# A minibinder against an Ideonella DUF1801 protein

The target is a DUF1801 domain-containing protein from Ideonella, possibly just one domain of it. Its site combines a helical stretch near the N-terminus with neighbouring strands and loops. The binder has 64 residues and three helices. All structures and outcomes here are computed, not measured, and may be mistaken.

Target sequence: MRHAGRNKALVASWIDFLSPPLRELAESVRRQVRQAGPELAESIQWGKLVFSVDSLPVLALVPARGHLNLQMLQGAHWPAAVLAERPALGGARQWRLDPAAAVDPVLLEMVVSAALVQARERLDRSPPRRDEP

Starting binder: DSVFEFLYELFNYLAEADESGESDESVIAVILSAKEKLSGEGISSRMAKAFDRMLERFKRYLDE

Computed backbone of the complex, before any changes:
């Protein structure tokens, strides 16, 4: 209980410290990510808002000066449809999100879905557990 | 910008403090100390309010 409450306080505070345009962008991205992947949990790690499934970090929202970056974790690849629209992402692990530009919700949903598929494949092979058999 | 980096380090500390079992009082004291340090360097009222909201949130969860 106390651990979960501290985590929620930390996430909410992390967003509050963003400048107003980045705060709006972060909240929009959070809503879309949670809608696309309701099983994802939020936490703060390394100054990032991290989205995890079963304690496996899969996406992160990374603040920078004047923009946010959406980062694929665990070596996950961008889906082909996203690369077709944004070829500059090829070879990159981060998608630059500017507050002045609308984030395409279809592309964002595809990114979340791809991250979840790749995470589930990894979890099915080697579930993260404290206790070894 | 130096404020940006300072906040990054603060949030990293707070996330790690939860894992390391730091007392809630220690965490509150660190947040207060961070606010005082940045206030001495001249923070905006928006930033000061964000610190106050953070303290309120942490105290609210501790008060159960």
């Amino acid at each position: 209980m106390r651990h979960a409450g501290r985590n929620k306080a930390l996430v909410a505070s992390w967003i509050d410290f963003l400048s107003p345009p980045l705060r709006e962008l972060a909240e929009s991205v959070r809503r879309q990510v949670r809608q696309a992947g309701p099983e994802l949990a939020e936490s703060i790690q390394w100054g990032k808002l991290v989205f995890s499934v079963d304690s496996l970090p899969v996406l992160a929202l990374v603040p920078a000066r004047g923009h946010l970056n959406l980062q694929m974790l665990q070596g996950a690849h961008w889906p082909a449809a996203v690369l077709a629209e944004r070829p500059a992402l090829g070879g990159a692990r981060q998608w630059r999100l500017d507050p002045a530009a609308a984030v395409d919700p279809v592309l964002l949903e595809m990114v979340v879905s791809a991250a979840l598929v790749q995470a589930r494949e990894r979890l099915d092979r080697s579930p993260p557990r404290r206790d070894e058999p | 910008d130096s404020v940006f980096e300072f906040l990054y380090e603060l949030f990293n500390y707070l996330a790690e403090a939860d894992e390391s079992g730091e007392s809630d009082e220690s965490v509150i004291a660190v947040i207060l100390s961070a606010k005082e340090k940045l206030s001495g360097e001249g923070i905006s009222s928006r930033m000061a309010k964000a610190f106050d909201r953070m303290l309120e949130r942490f105290k609210r969860y501790l008060d159960e």

Every swap is made in the binder, on the running best.

## Helix 1 and the tip of helix 3

If Asn12 to Ala and Asp18 to Asn were the only differences from the starting design, would predicted binding stay the same?

No, it would increase, and both swaps carry forward. In helix 1, Ala12 gives up hydrogen bonds to the backbone of target Trp46 and Gly47 but still touches Trp46. Position 18 shifts from target His3 and Arg6 to Leu10. Elsewhere, binder Phe4 reaches target Arg65, Ala15 meets Ile44, and Arg57 hydrogen-bonds to Ser13. The helix may settle better, though neither swap is tested alone.

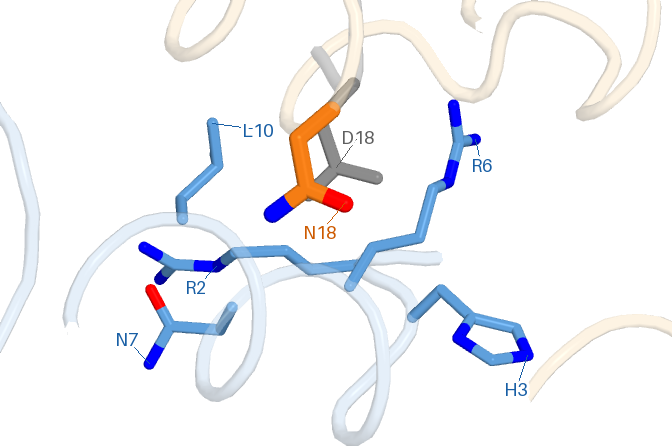
Asp18 to Asn near target His3, Arg6 and Leu10, with the old side chain gray, the new one orange and target residues blue. Dashes in these pictures mark polar contacts in a single prediction; the text follows the consensus of the predictions, so the two can differ.

Is the Tyr61 to His variant expected to bind better or worse than the running best?

Better, so His61 stays. Tyr61, late in helix 3, lies against target Gly5 and Ala9, whereas the smaller histidine finds no steady partner. The contacts do not explain the gain.

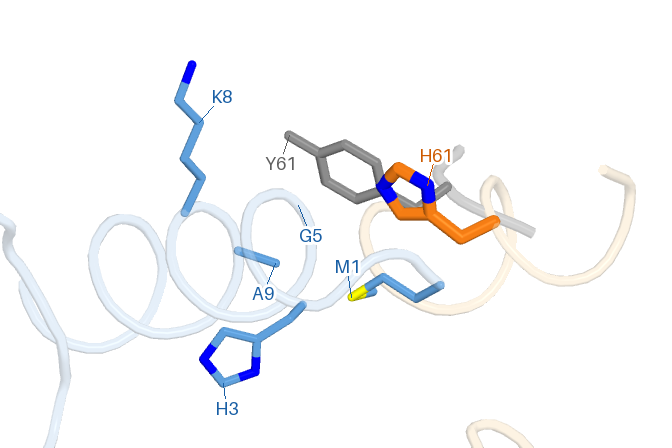
Tyr61 to His beside target Gly5 and Ala9.

## Charged positions and the aromatic face

In the model, do Asp1 to Glu, Arg46 to Lys and Arg57 to Lys tighten or loosen the complex?

They loosen it and are dropped. The binder's first residue loses its salt bridge to target Arg65. In helix 3, Lys46 loses arginine's contact with target Pro20 and its hydrogen bonds to the Phe17 and Leu18 backbone. Lys57 keeps only target Ala12, losing Ala9, the Ser13 hydrogen bond and the Asp16 salt bridge. Lysine preserves charge but offers fewer hydrogen-bond donors, which may matter here.

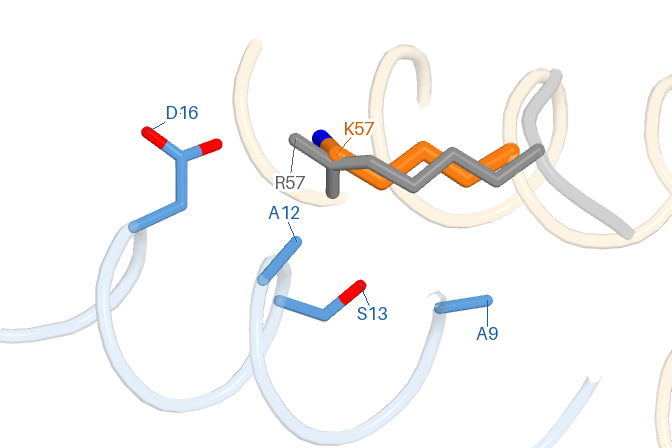
Arg57 to Lys with target Ala9, Ala12, Ser13 and Asp16.

With Phe11 to Met and Glu22 to Pro, would computed binding hold steady?

No, it would fall sharply, so neither is kept. Met11 in helix 1 touches target Leu10, Ser13, Trp14 and Phe17, as phenylalanine does, and Pro22 retains the loop's backbone hydrogen bond to target Arg6. Binder Asn18 does lose target Leu10, and Arg46 loses Pro20. Either the missing flat ring or a stiffened loop could be responsible.

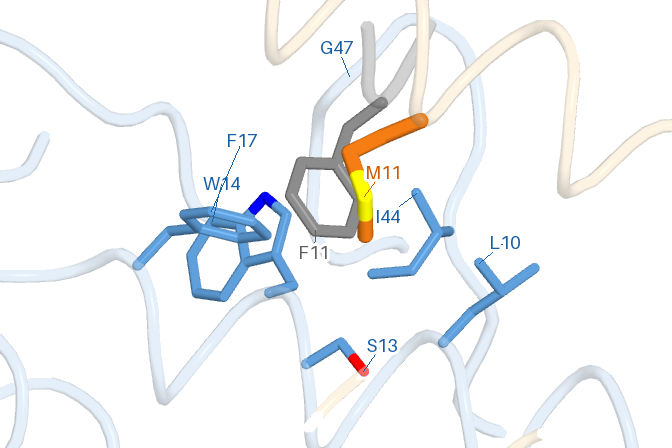
Phe11 to Met among target Leu10, Ser13, Trp14 and Phe17.

Would a Phe51 to Leu variant be predicted to bind better or worse?

Far worse, and it is discarded. Phe51 in helix 3 rests on target Phe17; with leucine, the model cannot place the binder reliably. The ring probably supports both this contact and the binder's own core.

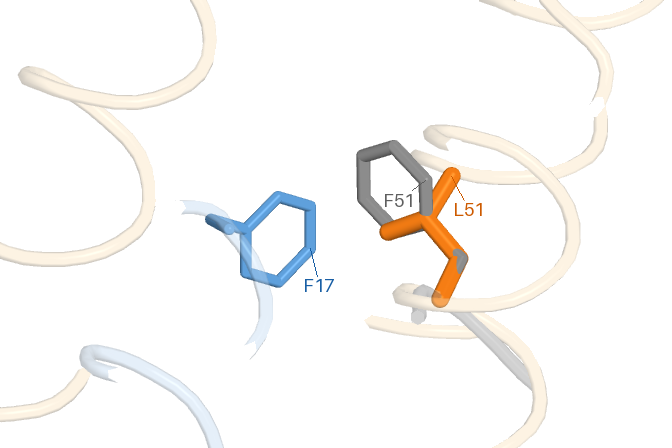
Phe51 to Leu beside target Phe17.

## Small side chains and the flanking loops

Do Leu7 to Ile and Ala15 to Gly tighten or loosen the modelled complex?

They tighten it, and both join the running best. In helix 1, Ile7 keeps leucine's contact with target Phe17. Ala15 presses on target Ile44, while glycine only grazes Ile44 and Leu10. Binder Asn18 also loses its packing against target Arg6. Removing a methyl group might ease the fit, but the contacts show no clear cause.

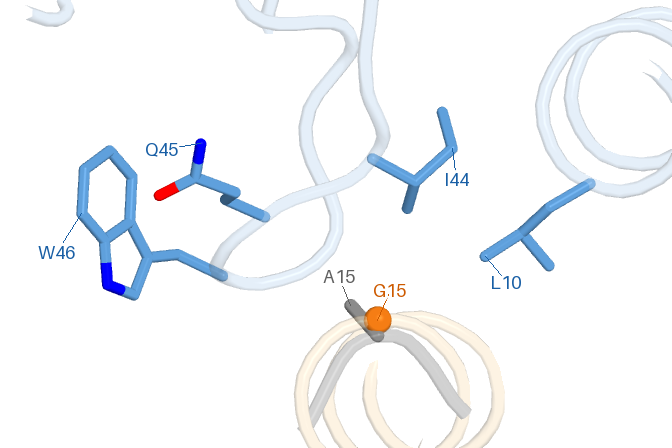
Ala15 to Gly near target Leu10 and Ile44.

If only Asp1 to Asn and Arg57 to Lys were introduced, would predicted binding remain the same?

Yes, roughly, and the running best stands. Asn1 lets go of target Arg65, which binder Ser2 now hydrogen-bonds instead. Lys57 touches target Ala9 and Ala12 but loses the links to Ser13 and Asp16. Those links therefore seem dispensable here, unless the new bond compensates.

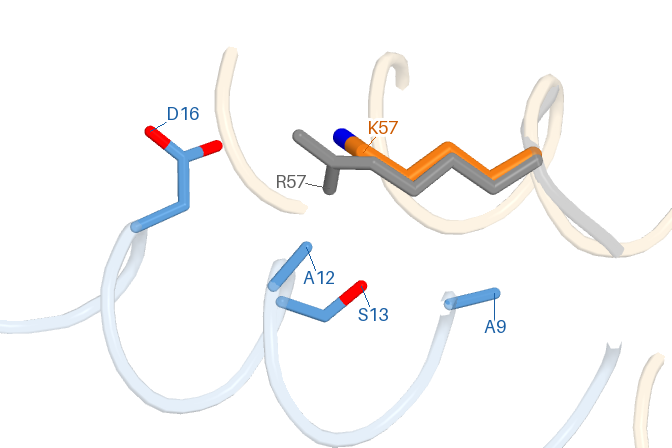
Arg57 to Lys facing target Ala9, Ala12, Ser13 and Asp16.

Should a variant with Gly15 to Ala and Ala50 to Gly bind better or worse, by prediction?

Worse, so it is set aside. Ala15 regains target Ile44 while binder Phe11 loses it, suggesting competition for space. In helix 3, Ala50 sits against target Asp16 and Phe17, whereas glycine scarcely reaches Phe17 and may weaken the helix. Either swap could account for the drop.

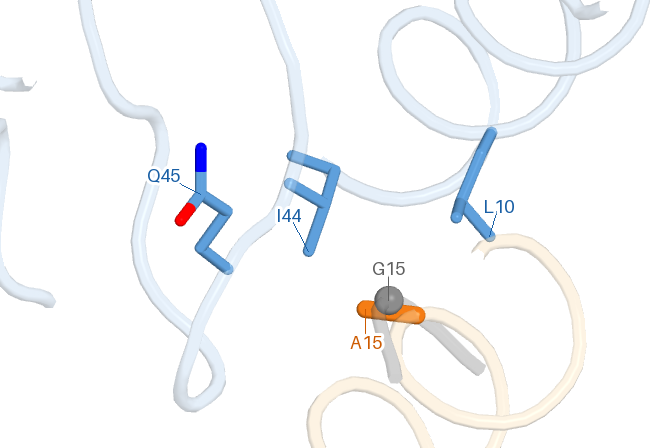
Gly15 to Ala near target Leu10, Ile44 and Gln45.

In the model, does Glu22 to Val tighten or loosen the complex?

Neither; it is about unchanged, and Glu22 stays. This loop residue hydrogen-bonds to target Arg6 through its backbone, which valine can do too. Added contacts from binder Ala17 and Asn18 to that arginine bring no clear benefit.

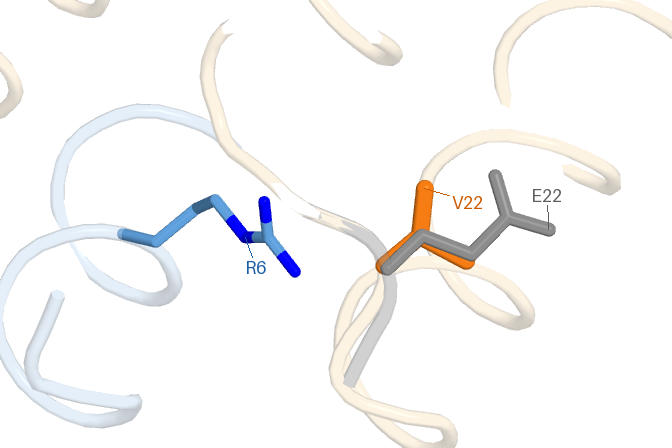
Glu22 to Val beside target Arg6.

## Along helix 3 and its neighbours

Would computed binding stay level with Asp1 to Glu, Ala50 to Leu and Arg57 to Met?

No, it would decrease, and the swaps are dropped. Glu1 only brushes target Arg65, which Asp1 holds, and binder Glu5 loses its salt bridge there. Leu50 keeps alanine's partners, target Asp16 and Phe17. Met57 touches target Ala12 and Ser13 but cannot make arginine's polar bonds. The combined polar losses may outweigh binder Tyr8's new contacts with target Trp46 and Gly47.

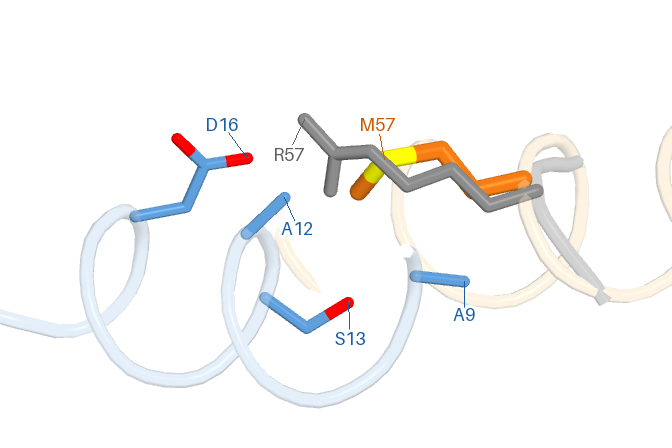
Arg57 to Met with target Ala9, Ala12, Ser13 and Asp16.

Is a variant carrying Asn18 to Trp and Met54 to Leu expected to bind better or worse?

About the same, so it is not adopted. Trp18 leans on target Arg6 in place of asparagine's hydrogen bond, and binder Glu22 and Asp24 lose their bonds to that arginine. Leu54 in helix 3 keeps target Ser13 but loses Phe17. Packing by the large ring may offset these losses.

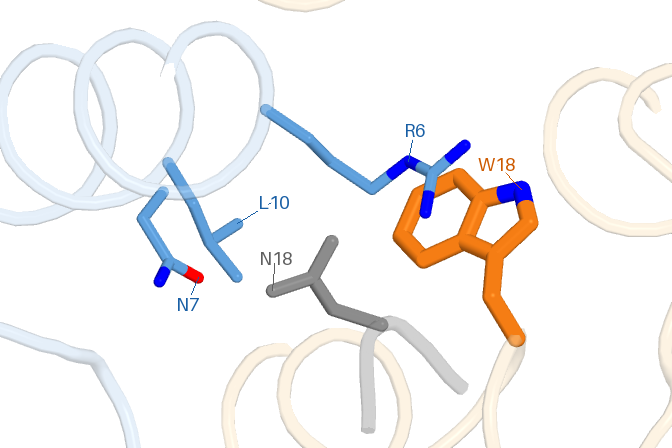
Asn18 to Trp near target Arg6, Asn7 and Leu10.

On the present running best, does Phe51 to Leu tighten or loosen the modelled complex?

It loosens it, and Phe51 remains. This time leucine does touch target Phe17, as phenylalanine does. Since both backgrounds suffer, the ring's size or shape probably matters more than mere contact.

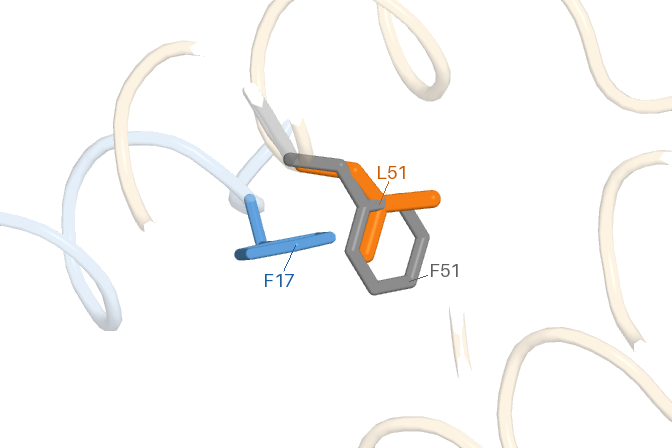
Phe51 to Leu next to target Phe17.

If Met54 to Lys and Arg57 to Ile were the only changes, would predicted binding remain the same?

No, it would drop steeply, and both are rejected. Met54 covers target Ser13 and Phe17, and Arg57 bonds to Ser13 and Asp16, but the variant yields no dependable bound arrangement. Burying lysine's charge against Phe17 is a plausible cause, although isoleucine may contribute.

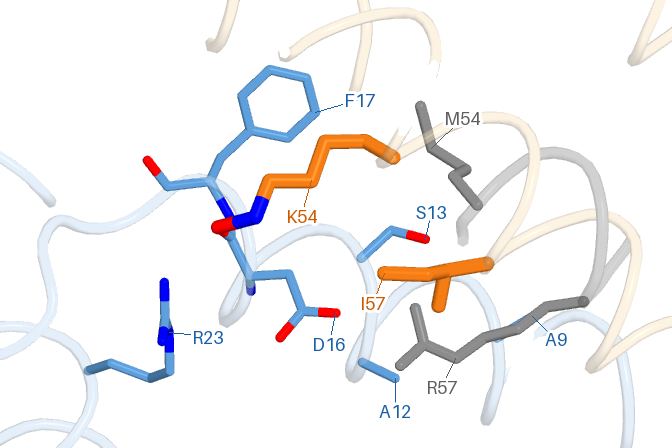
Met54 to Lys and Arg57 to Ile near target Ser13, Asp16 and Phe17.

Would Arg46 to Lys with Arg53 to Tyr give better or worse predicted binding?

Worse, so both arginines stay. Lys46 loses the hydrogen bonds to the backbone of target Phe17 and Leu18 and hardly reaches Pro20. Tyr53, also in helix 3, trades a salt bridge with target Asp16 for a glancing touch. Both variants containing Lys46 decline, which points to it without isolating it.

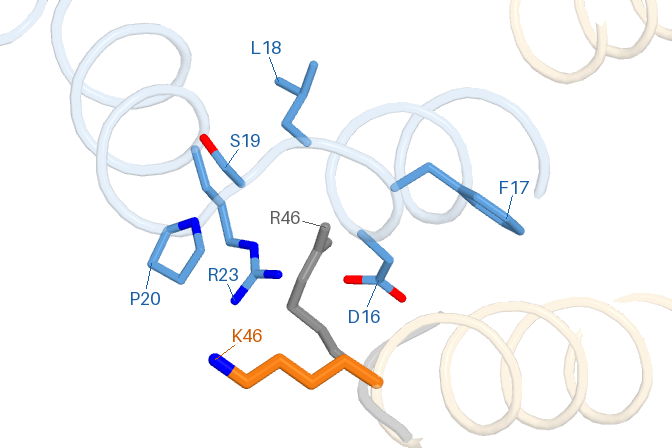
Arg46 to Lys near target Phe17, Leu18, Pro20 and Arg23.

## Around target Arg6 and Pro63

In the model, do Glu19 to Arg, Val27 to Ile and Phe58 to Met tighten or loosen the complex?

They tighten it, and all carry forward. Arg19 in helix 1 packs against target Gln45, and Ile27 in helix 2 against target Arg6, where their shorter predecessors hardly reach. Met58 in helix 3 keeps the ring's partners, target Arg6, Ala9 and Leu10. Binder Phe11 loses target Leu10. Extra reach may help, but the credit cannot be divided.

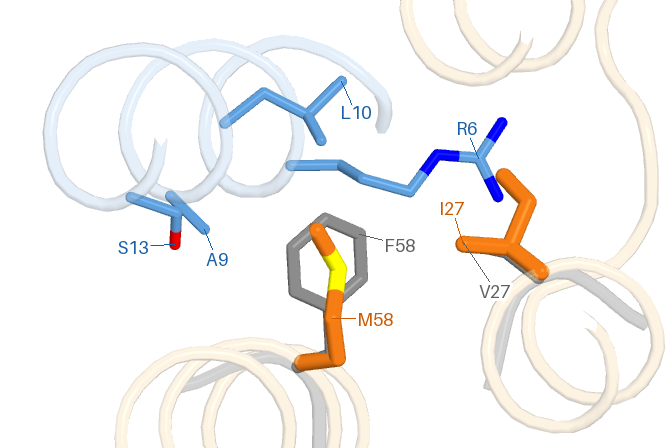
Phe58 to Met and Val27 to Ile around target Arg6, Ala9 and Leu10.

With Phe4 to Met and Gly21 to Lys, would computed binding be unchanged?

No, it would be much weaker, and neither is kept. Phe4 in helix 1 lies across target Pro63, Ala64 and Arg65; methionine leaves them and just skims Phe17. In the loop, Lys21 loses glycine's faint contact with target His3 and Arg6. The lost aromatic anchor is a likely cause, though lysine could also strain the loop.

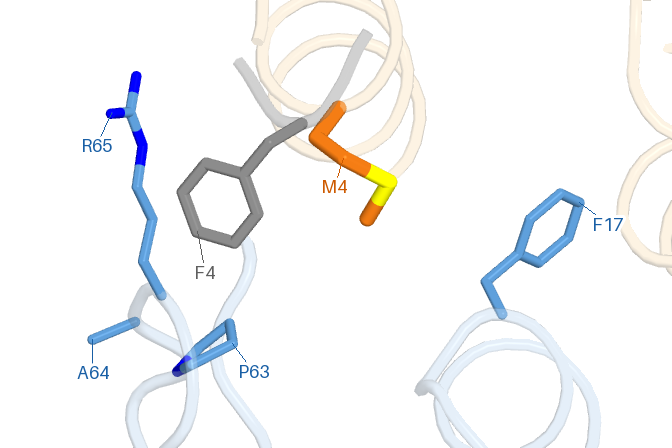
Phe4 to Met with target Phe17, Pro63, Ala64 and Arg65.

## What the target wants

The best design overall carries Ile7, Ala12, Gly15, Asn18, Arg19, Ile27, Met58 and His61. It is predicted to bind far better than the start, with a confidently modelled interface.

Final binder: DSVFEFIYELFAYLGEANRSGESDESIIAVILSAKEKLSGEGISSRMAKAFDRMLERMKRHLDE

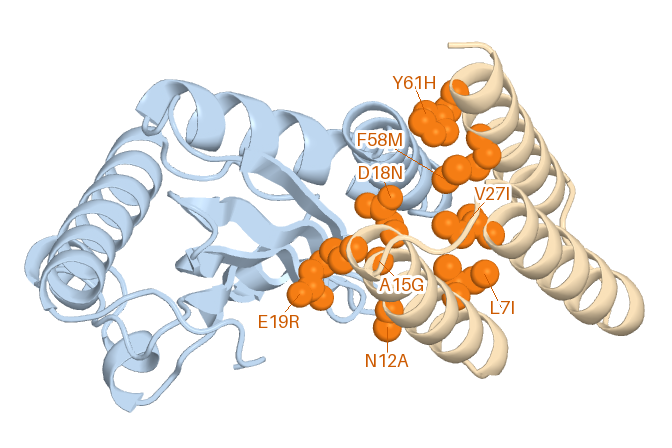
The whole final complex, with the target pale blue, the binder pale orange and side chains that differ from the start as orange spheres.

The predictions favor a nonpolar cradle for target Phe17, built from binder Ile7, Phe11, Met47, Ala50, Phe51 and Met54, with Phe4 covering target Pro63 to Arg65. Evidence for an aromatic ring is clearest at binder position 51; at 4 and 11 it comes from paired swaps. Small residues suit binder positions 12 and 15, facing target Trp46 and Ile44.

At the rim, the favored design surrounds target Arg6 with binder Asn18, Asp24, Ile27, Met58 and the backbone of residue 22. It keeps binder Arg46 at the target's Leu18 backbone and Arg53 and Arg57 at target Asp16, although lysine at 57 can be tolerated. Histidine is preferred to tyrosine at binder position 61. The predictions discourage leucine at binder position 51 and, less conclusively, methionine at 4 or 11, lysine at 46 or 54, glycine at 50, and lysine at 21 or proline at 22 in the loop.